Our target is a protein from Bacteroidota that contains a YCII-related domain, and the sequence we use may be just one domain of it. The binding site takes in a beta strand and the helices and loops beside it, and the binder is a nanobody. None of these binders has been made or tested, so every structure and every effect on binding is a prediction.

Here is the target: MKEQYLLIARDGKDAGAEERRLNVRPRHLDKIRELKRSGEFLFGGAILDESGIMRGSMILYEVSDRARLDEILKDEPYISGGVWKDIEIVPFRLAKTDF

And here is the starting nanobody: QVQLVETGGGLVQAGGSLRLSCATSGFTGEPLFTGWYRQAPGKERELVASIYGGGGTKYADSVKGRFTISRDNAKNTISLEMNSLKPDDTAVYYCNILVIRGRNPDNWGQGTQVTVSS

A model of the two together, with the target as the first chain:
Amino acid sequence: MKEQYLLIARDGKDAGAEERRLNVRPRHLDKIRELKRSGEFLFGGAILDESGIMRGSMILYEVSDRARLDEILKDEPYISGGVWKDIEIVPFRLAKTDF
Amino acid sequence: QVQLVETGGGLVQAGGSLRLSCATSGFTGEPLFTGWYRQAPGKERELVASIYGGGGTKYADSVKGRFTISRDNAKNTISLEMNSLKPDDTAVYYCNILVIRGRNPDNWGQGTQVTVSS
């Protein structure tokens, strides 16, 4: 019934990219907390460069269908704020490891 | 490789109009988000108008009723019609597009300067 989608996003390569992410991040985290409460965010985090600086994001969503994910993305501050300049979304199946 | 080229800026008097264009070369894929942003000196880049994948539009309160965003897929262009311009609209304007199952721009474009004199 539920569907999982893995999102991998990369920030812009311009000089302002890090500051832009940091400015938008509080609003992004508010949305993530909302999705965690609804069960639609399973886990995620920042993709780091070699120096430990955030340069992208990974998010595993669990939603009723793709249309619901599209609604979520319409509300995503990193999209409207111009933080993410590249994005991949793929169907996913989290491996069960609770033996 | 996808590139963004903004044009159409210039100097206008308050109350005037401009039409900005954004050419997207190499654009492929399903549009998720299309937007126009602006940045004044010393200020953060702000979204002023956007189109989401299904065609719905959204505008910042400061430009509602004055600005209109549109996308012409046949010409690979994104436009911003700006009417009733105010000095507070003075900024460098940037476009952006985000697609899935396709290629996205690596960087922002150079932008186009809009200057509104009183």

We number sequentially along each chain, without an antibody numbering scheme. At the start, the binder's CDR3 lies along the target strand from Lys85 to Ile89, while CDR1 and CDR2 meet the target's helical residues Leu73, Lys74, Ile79 and Ser80. Each variant is built on the best design so far, and we keep its substitutions only if it improves on that design.

We begin with p.Gly56Ser and p.Leu98Val, and the interaction is predicted to gain a great deal of strength over the starting design. In CDR3, Leu98 packed against the target's Ile79, Lys85, Asp86 and Ile87; the smaller valine rests on Trp84, Lys85 and Ile87. Next door, the binder's Val99 gains a backbone hydrogen bond with Lys85, although a few contacts elsewhere are lost. In CDR2, Ser56 only grazes the target's Lys74, where glycine had no steady contact. Valine favors extended backbones and may help CDR3 pair with the strand, but we cannot divide the credit. Both substitutions carry forward.

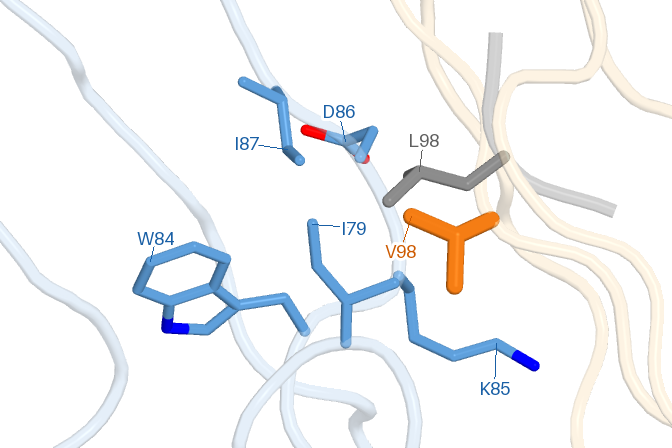
Here is p.Leu98Val, old side chain in gray and new in orange, with the target's Ile79, Trp84, Lys85, Asp86 and Ile87 in blue. Here and below, any dashes link polar atoms that lie close in one sampled model; only those that persist from model to model count as bonds in the text.

Now take p.Ile100His with p.Asp106Glu, both in CDR3. These substitutions sharply reduce predicted affinity. Ile100 packed on the target's Ile89, and Asp106 made a backbone hydrogen bond to Lys85; the variant has no reliable docked position. Polar histidine may be a poor partner for isoleucine, though the longer acid could also contribute.

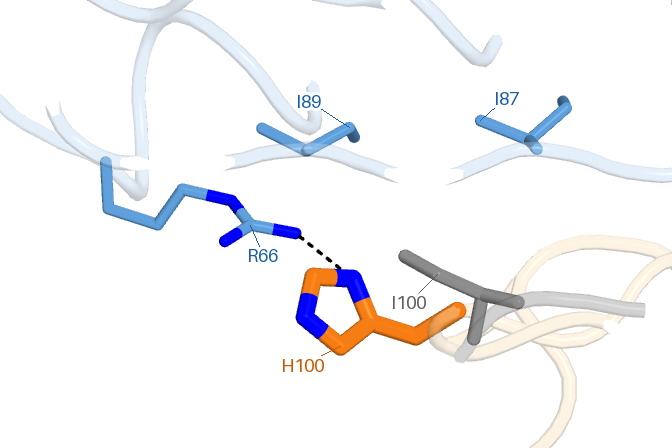
We see p.Ile100His with the target's Arg66, Ile87 and Ile89.

The p.Lys58Phe variant is expected to engage the target far less strongly than the best design so far. Lys58, in CDR2, formed a salt bridge with the target's Asp75. Phenylalanine has no charge to offer, which may explain why the complex can no longer be modelled with confidence.

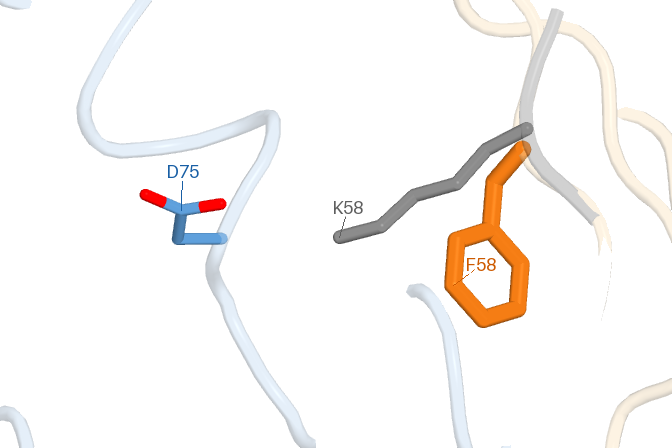
This is p.Lys58Phe, laid onto the earlier pose, with the target's Asp75.

With p.Thr34Met, the modelled interaction gains strength over the best design so far. Neither side chain at this CDR1 position touches the target steadily. Elsewhere, the binder's Arg103 now packs on the target's Arg10 and its Trp108 on Gly82, while its Tyr52 loses contact with Leu73. Methionine may alter packing within the nanobody, but the contacts do not really explain the gain. We keep it, alongside Ser56 and Val98.

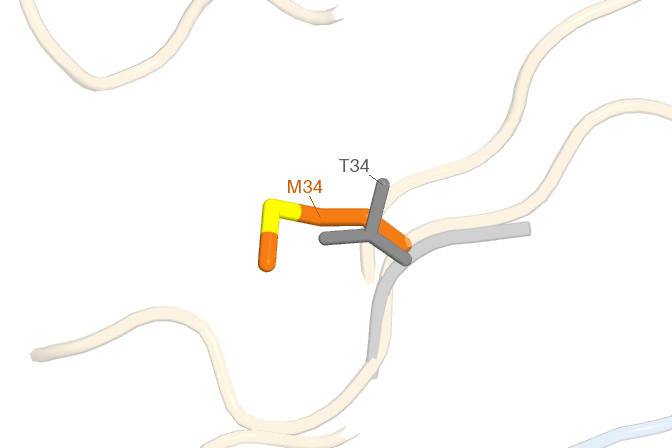
Here is p.Thr34Met, with no target residue close enough to draw.

Next come p.Leu32Arg and p.Val98Ser, which together greatly reduce computed affinity. Leu32, in CDR1, only brushed the target's Ile79 and Ile87, while Val98 packed on Trp84 and Ile87. No convincing binding mode remains. Both substitutions bring polar groups to a greasy surface, and either could be responsible.

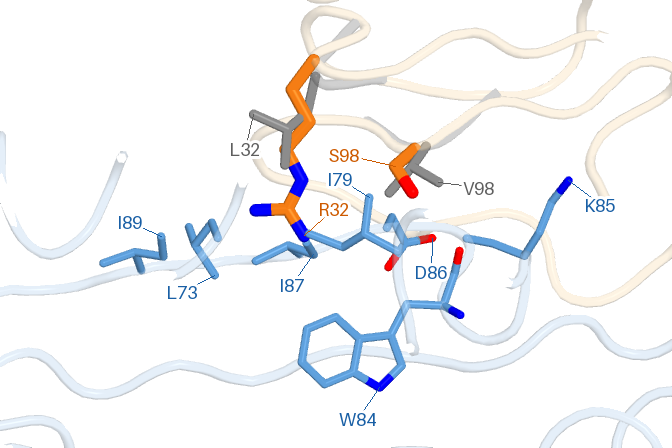
We see p.Val98Ser and p.Leu32Arg, laid onto the earlier pose, with target residues including Ile79, Trp84 and Ile87.

The variant carrying p.Leu32Asp and p.Phe33Met is predicted to engage the target much less strongly, and its placement is uncertain. Aspartate puts a charge where the binder's Leu32 lay near hydrophobic residues. Methionine replaces the ring of Phe33, which packed on the target's Ile79 and Ser80, with a flexible chain. Either might loosen the hold of CDR1.

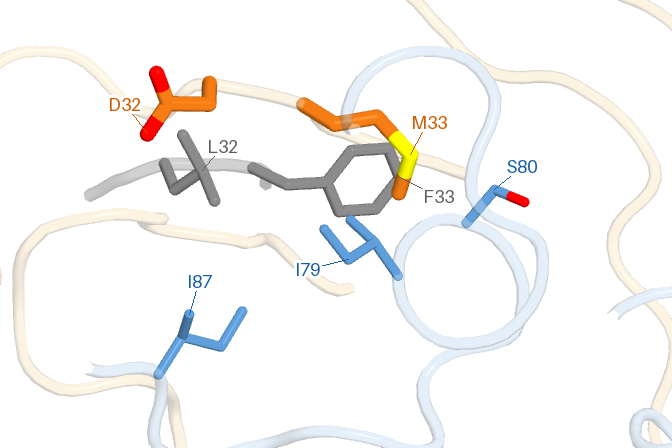
These are p.Phe33Met and p.Leu32Asp with the target's Ile79, Ser80 and Ile87.

Back in CDR3, with p.Ile97His and p.Gly102Lys, the computed interaction loses a great deal of strength. Ile97 only skimmed the target's Lys85, and Gly102 lightly touched Arg10, Asp86 and Ile87. Such faint contacts hardly explain why the variant finds no dependable pose. Perhaps these residues shape the loop, since glycine allows turns that other residues resist.

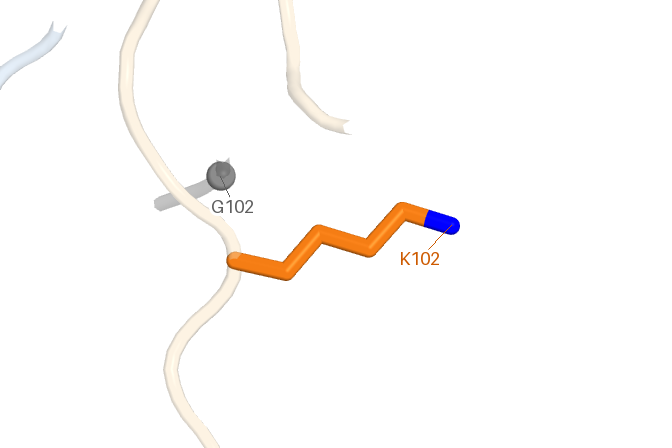
This is p.Gly102Lys, laid onto the earlier pose, with no target residue near enough to show.

The p.Asn107Ile substitution markedly reduces predicted affinity. The binder's Asn107 packed against the target's Lys13 and Asp14 and hydrogen-bonded to their backbone. An isoleucine side chain cannot make those bonds, a plausible reason why the docking becomes unreliable.

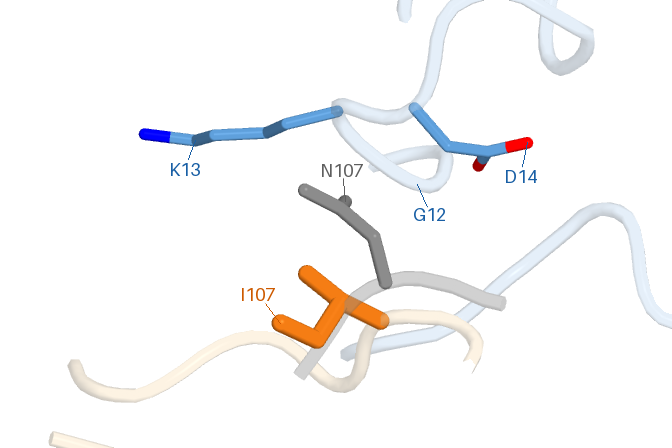
Here is p.Asn107Ile with the target's Gly12, Lys13 and Asp14.

The p.Ile100Gln variant is expected to engage the target far less strongly than the best design so far. The binder's Ile100 lay against the target's Ile89, and with glutamine no trustworthy complex emerges. This time the position changes alone, so together with the histidine variant it suggests a need for a nonpolar side chain here.

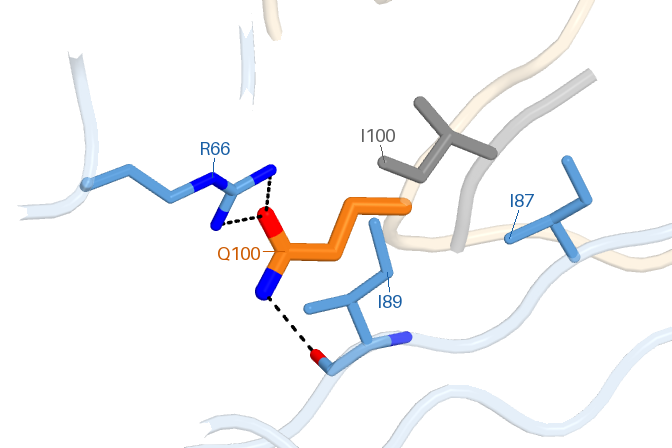
We see p.Ile100Gln with the target's Arg66, Ile87 and Ile89.

With p.Arg101Tyr, the predicted interaction loses much of its strength. The binder's Arg101 sat near the target's Arg66, a like charge, and shared a backbone hydrogen bond with Ile87. You might expect removing the repulsion to help, and tyrosine could in principle keep the backbone bond. Yet the pose becomes uncertain, and the contacts do not tell us why.

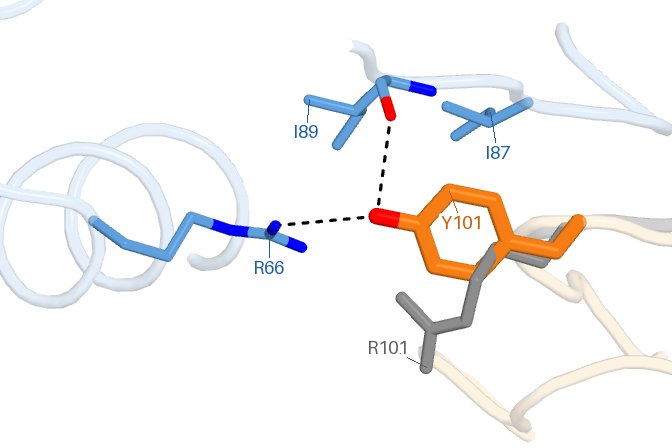
This is p.Arg101Tyr with the target's Arg66, Ile87 and Ile89.

In CDR2, the p.Tyr52Asn substitution greatly reduces modelled affinity. Tyr52 packed on the target's Lys74, whose long hydrocarbon stem can suit an aromatic face. Asparagine is short and polar and probably cannot supply that surface; the variant has no well-supported position on the target.

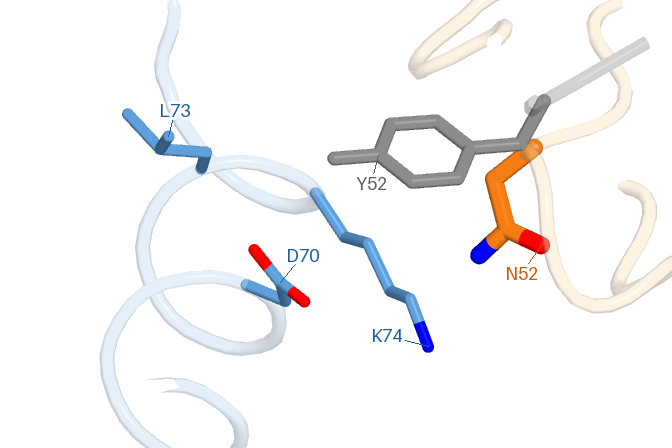
Here is p.Tyr52Asn with the target's Asp70, Leu73 and Lys74.

The variant with p.Arg103Leu and p.Asn107Val is computed to engage the target much less strongly, with no clear docking arrangement. The binder's Arg103 packed on the target's Arg10 despite their like charges, and leucine removes that charge. Valine, like isoleucine earlier, lacks the amide with which Asn107 bound the backbone of Lys13 and Asp14. That loss may be enough, so we learn little about position 103.

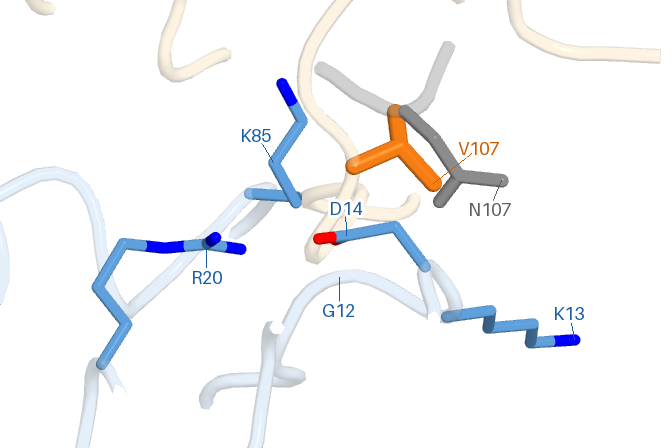
We see p.Asn107Val, laid onto the earlier pose, with the target's Gly12, Lys13, Asp14, Arg20 and Lys85.

With p.Gly102Asn and p.Asp106Ala, the expected interaction loses considerable strength, and the binder cannot be placed with confidence. Its Gly102 had only glancing contacts, and its Asp106 bonded to the target's Lys85 through backbone. A change in the shape of CDR3 is one possible cause, but neither position has been varied alone.

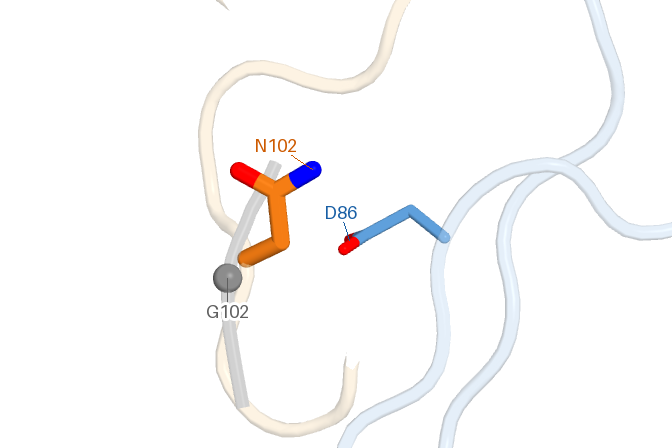
This is p.Gly102Asn with the target's Asp86.

The p.Val99Ile and p.Asn104Leu substitutions steeply reduce predicted affinity. The binder's Val99 paired its backbone with the target's Lys85 and Ile87 and packed on Asp86. Its Asn104 packed on Lys85 and made a backbone hydrogen bond to Asp86. The variant has no credible pose. Extra hydrophobic bulk beside these two charged residues may disturb the pairing, though we cannot say which substitution matters.

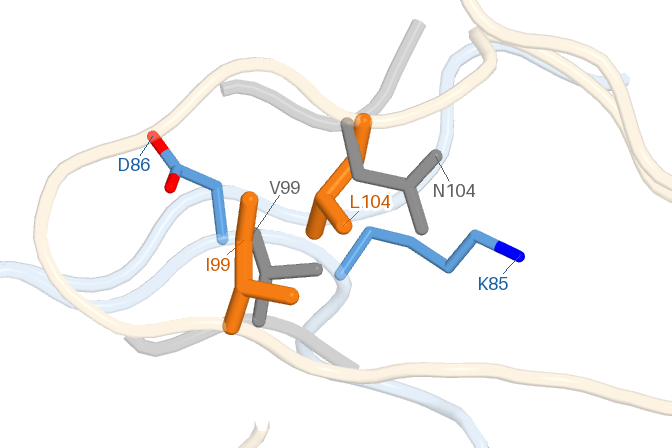
Here are p.Val99Ile and p.Asn104Leu with the target's Lys85 and Asp86.

The p.Tyr52His variant is predicted to engage the target far less strongly than the best design so far. Histidine still packs on the target's Lys74, as tyrosine did, and a few contacts appear elsewhere, including a hydrogen bond from the binder's Trp108 to Asp14. But in CDR3, Val98 leaves the target's Trp84, and Val99 loses both its backbone bond to Lys85 and its packing on Asp86. Taken with the asparagine result, this suggests that tyrosine's larger ring helps seat the whole binder.

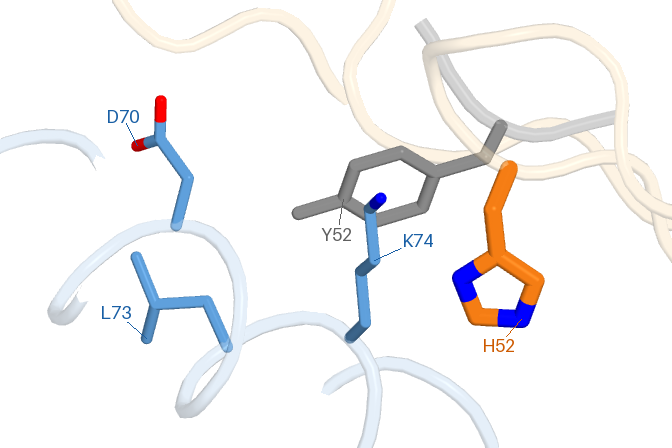
We see p.Tyr52His with the target's Asp70, Leu73 and Lys74.

With p.Phe33Ile, the modelled interaction loses a great deal of strength. The binder's Phe33 packed on the target's Ile79 and Ser80, and with isoleucine the docking is no longer dependable. Like methionine earlier, isoleucine is hydrophobic, so the size or flat shape of the ring probably matters.

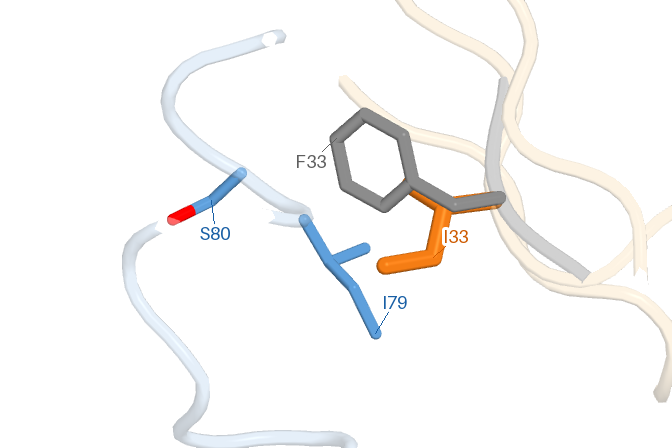
This is p.Phe33Ile, laid onto the earlier pose, with the target's Ile79 and Ser80.

The best design overall therefore carries p.Thr34Met, p.Gly56Ser and p.Leu98Val. It has a confidently modelled interface and is predicted to bind far more strongly than the starting nanobody.

Here is its sequence: QVQLVETGGGLVQAGGSLRLSCATSGFTGEPLFMGWYRQAPGKERELVASIYGGGSTKYADSVKGRFTISRDNAKNTISLEMNSLKPDDTAVYYCNIVVIRGRNPDNWGQGTQVTVSS

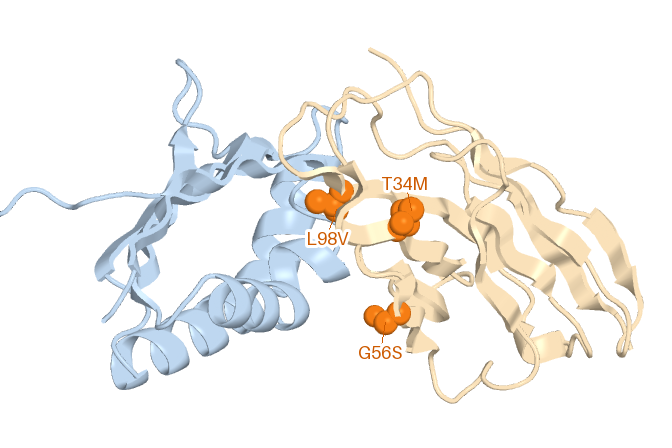
The whole final complex shows the target in pale blue, the binder in pale orange and the side chains that differ from the start as orange spheres.

So what does this target want? The predictions favor a CDR3 that pairs with the target strand through the backbones of Val99 and Arg101. Around that pairing, they favor nonpolar side chains, with the binder's Val98 on Trp84 and Ile87 and its Ile100 on Ile89, and then a polar Asn107 to bond with the backbone of the target's Lys13 and Asp14. Against the helical part of the site, they favor large aromatics, Phe33 on the target's Ile79 and Ser80 and Tyr52 on Lys74, with the binder's Lys58 available for Asp75. They also favor methionine at binder position 34, for reasons that remain unclear.

What they disfavor is shrinking those rings, making the hydrophobic contacts polar, or putting hydrophobic residues in place of Asn107 or Lys58. Charges at binder position 32 and changes to Gly102 or Asp106 also look risky, though we have seen them only in combination. And as the binder's Arg101 shows, removing an apparent charge clash need not improve predicted binding.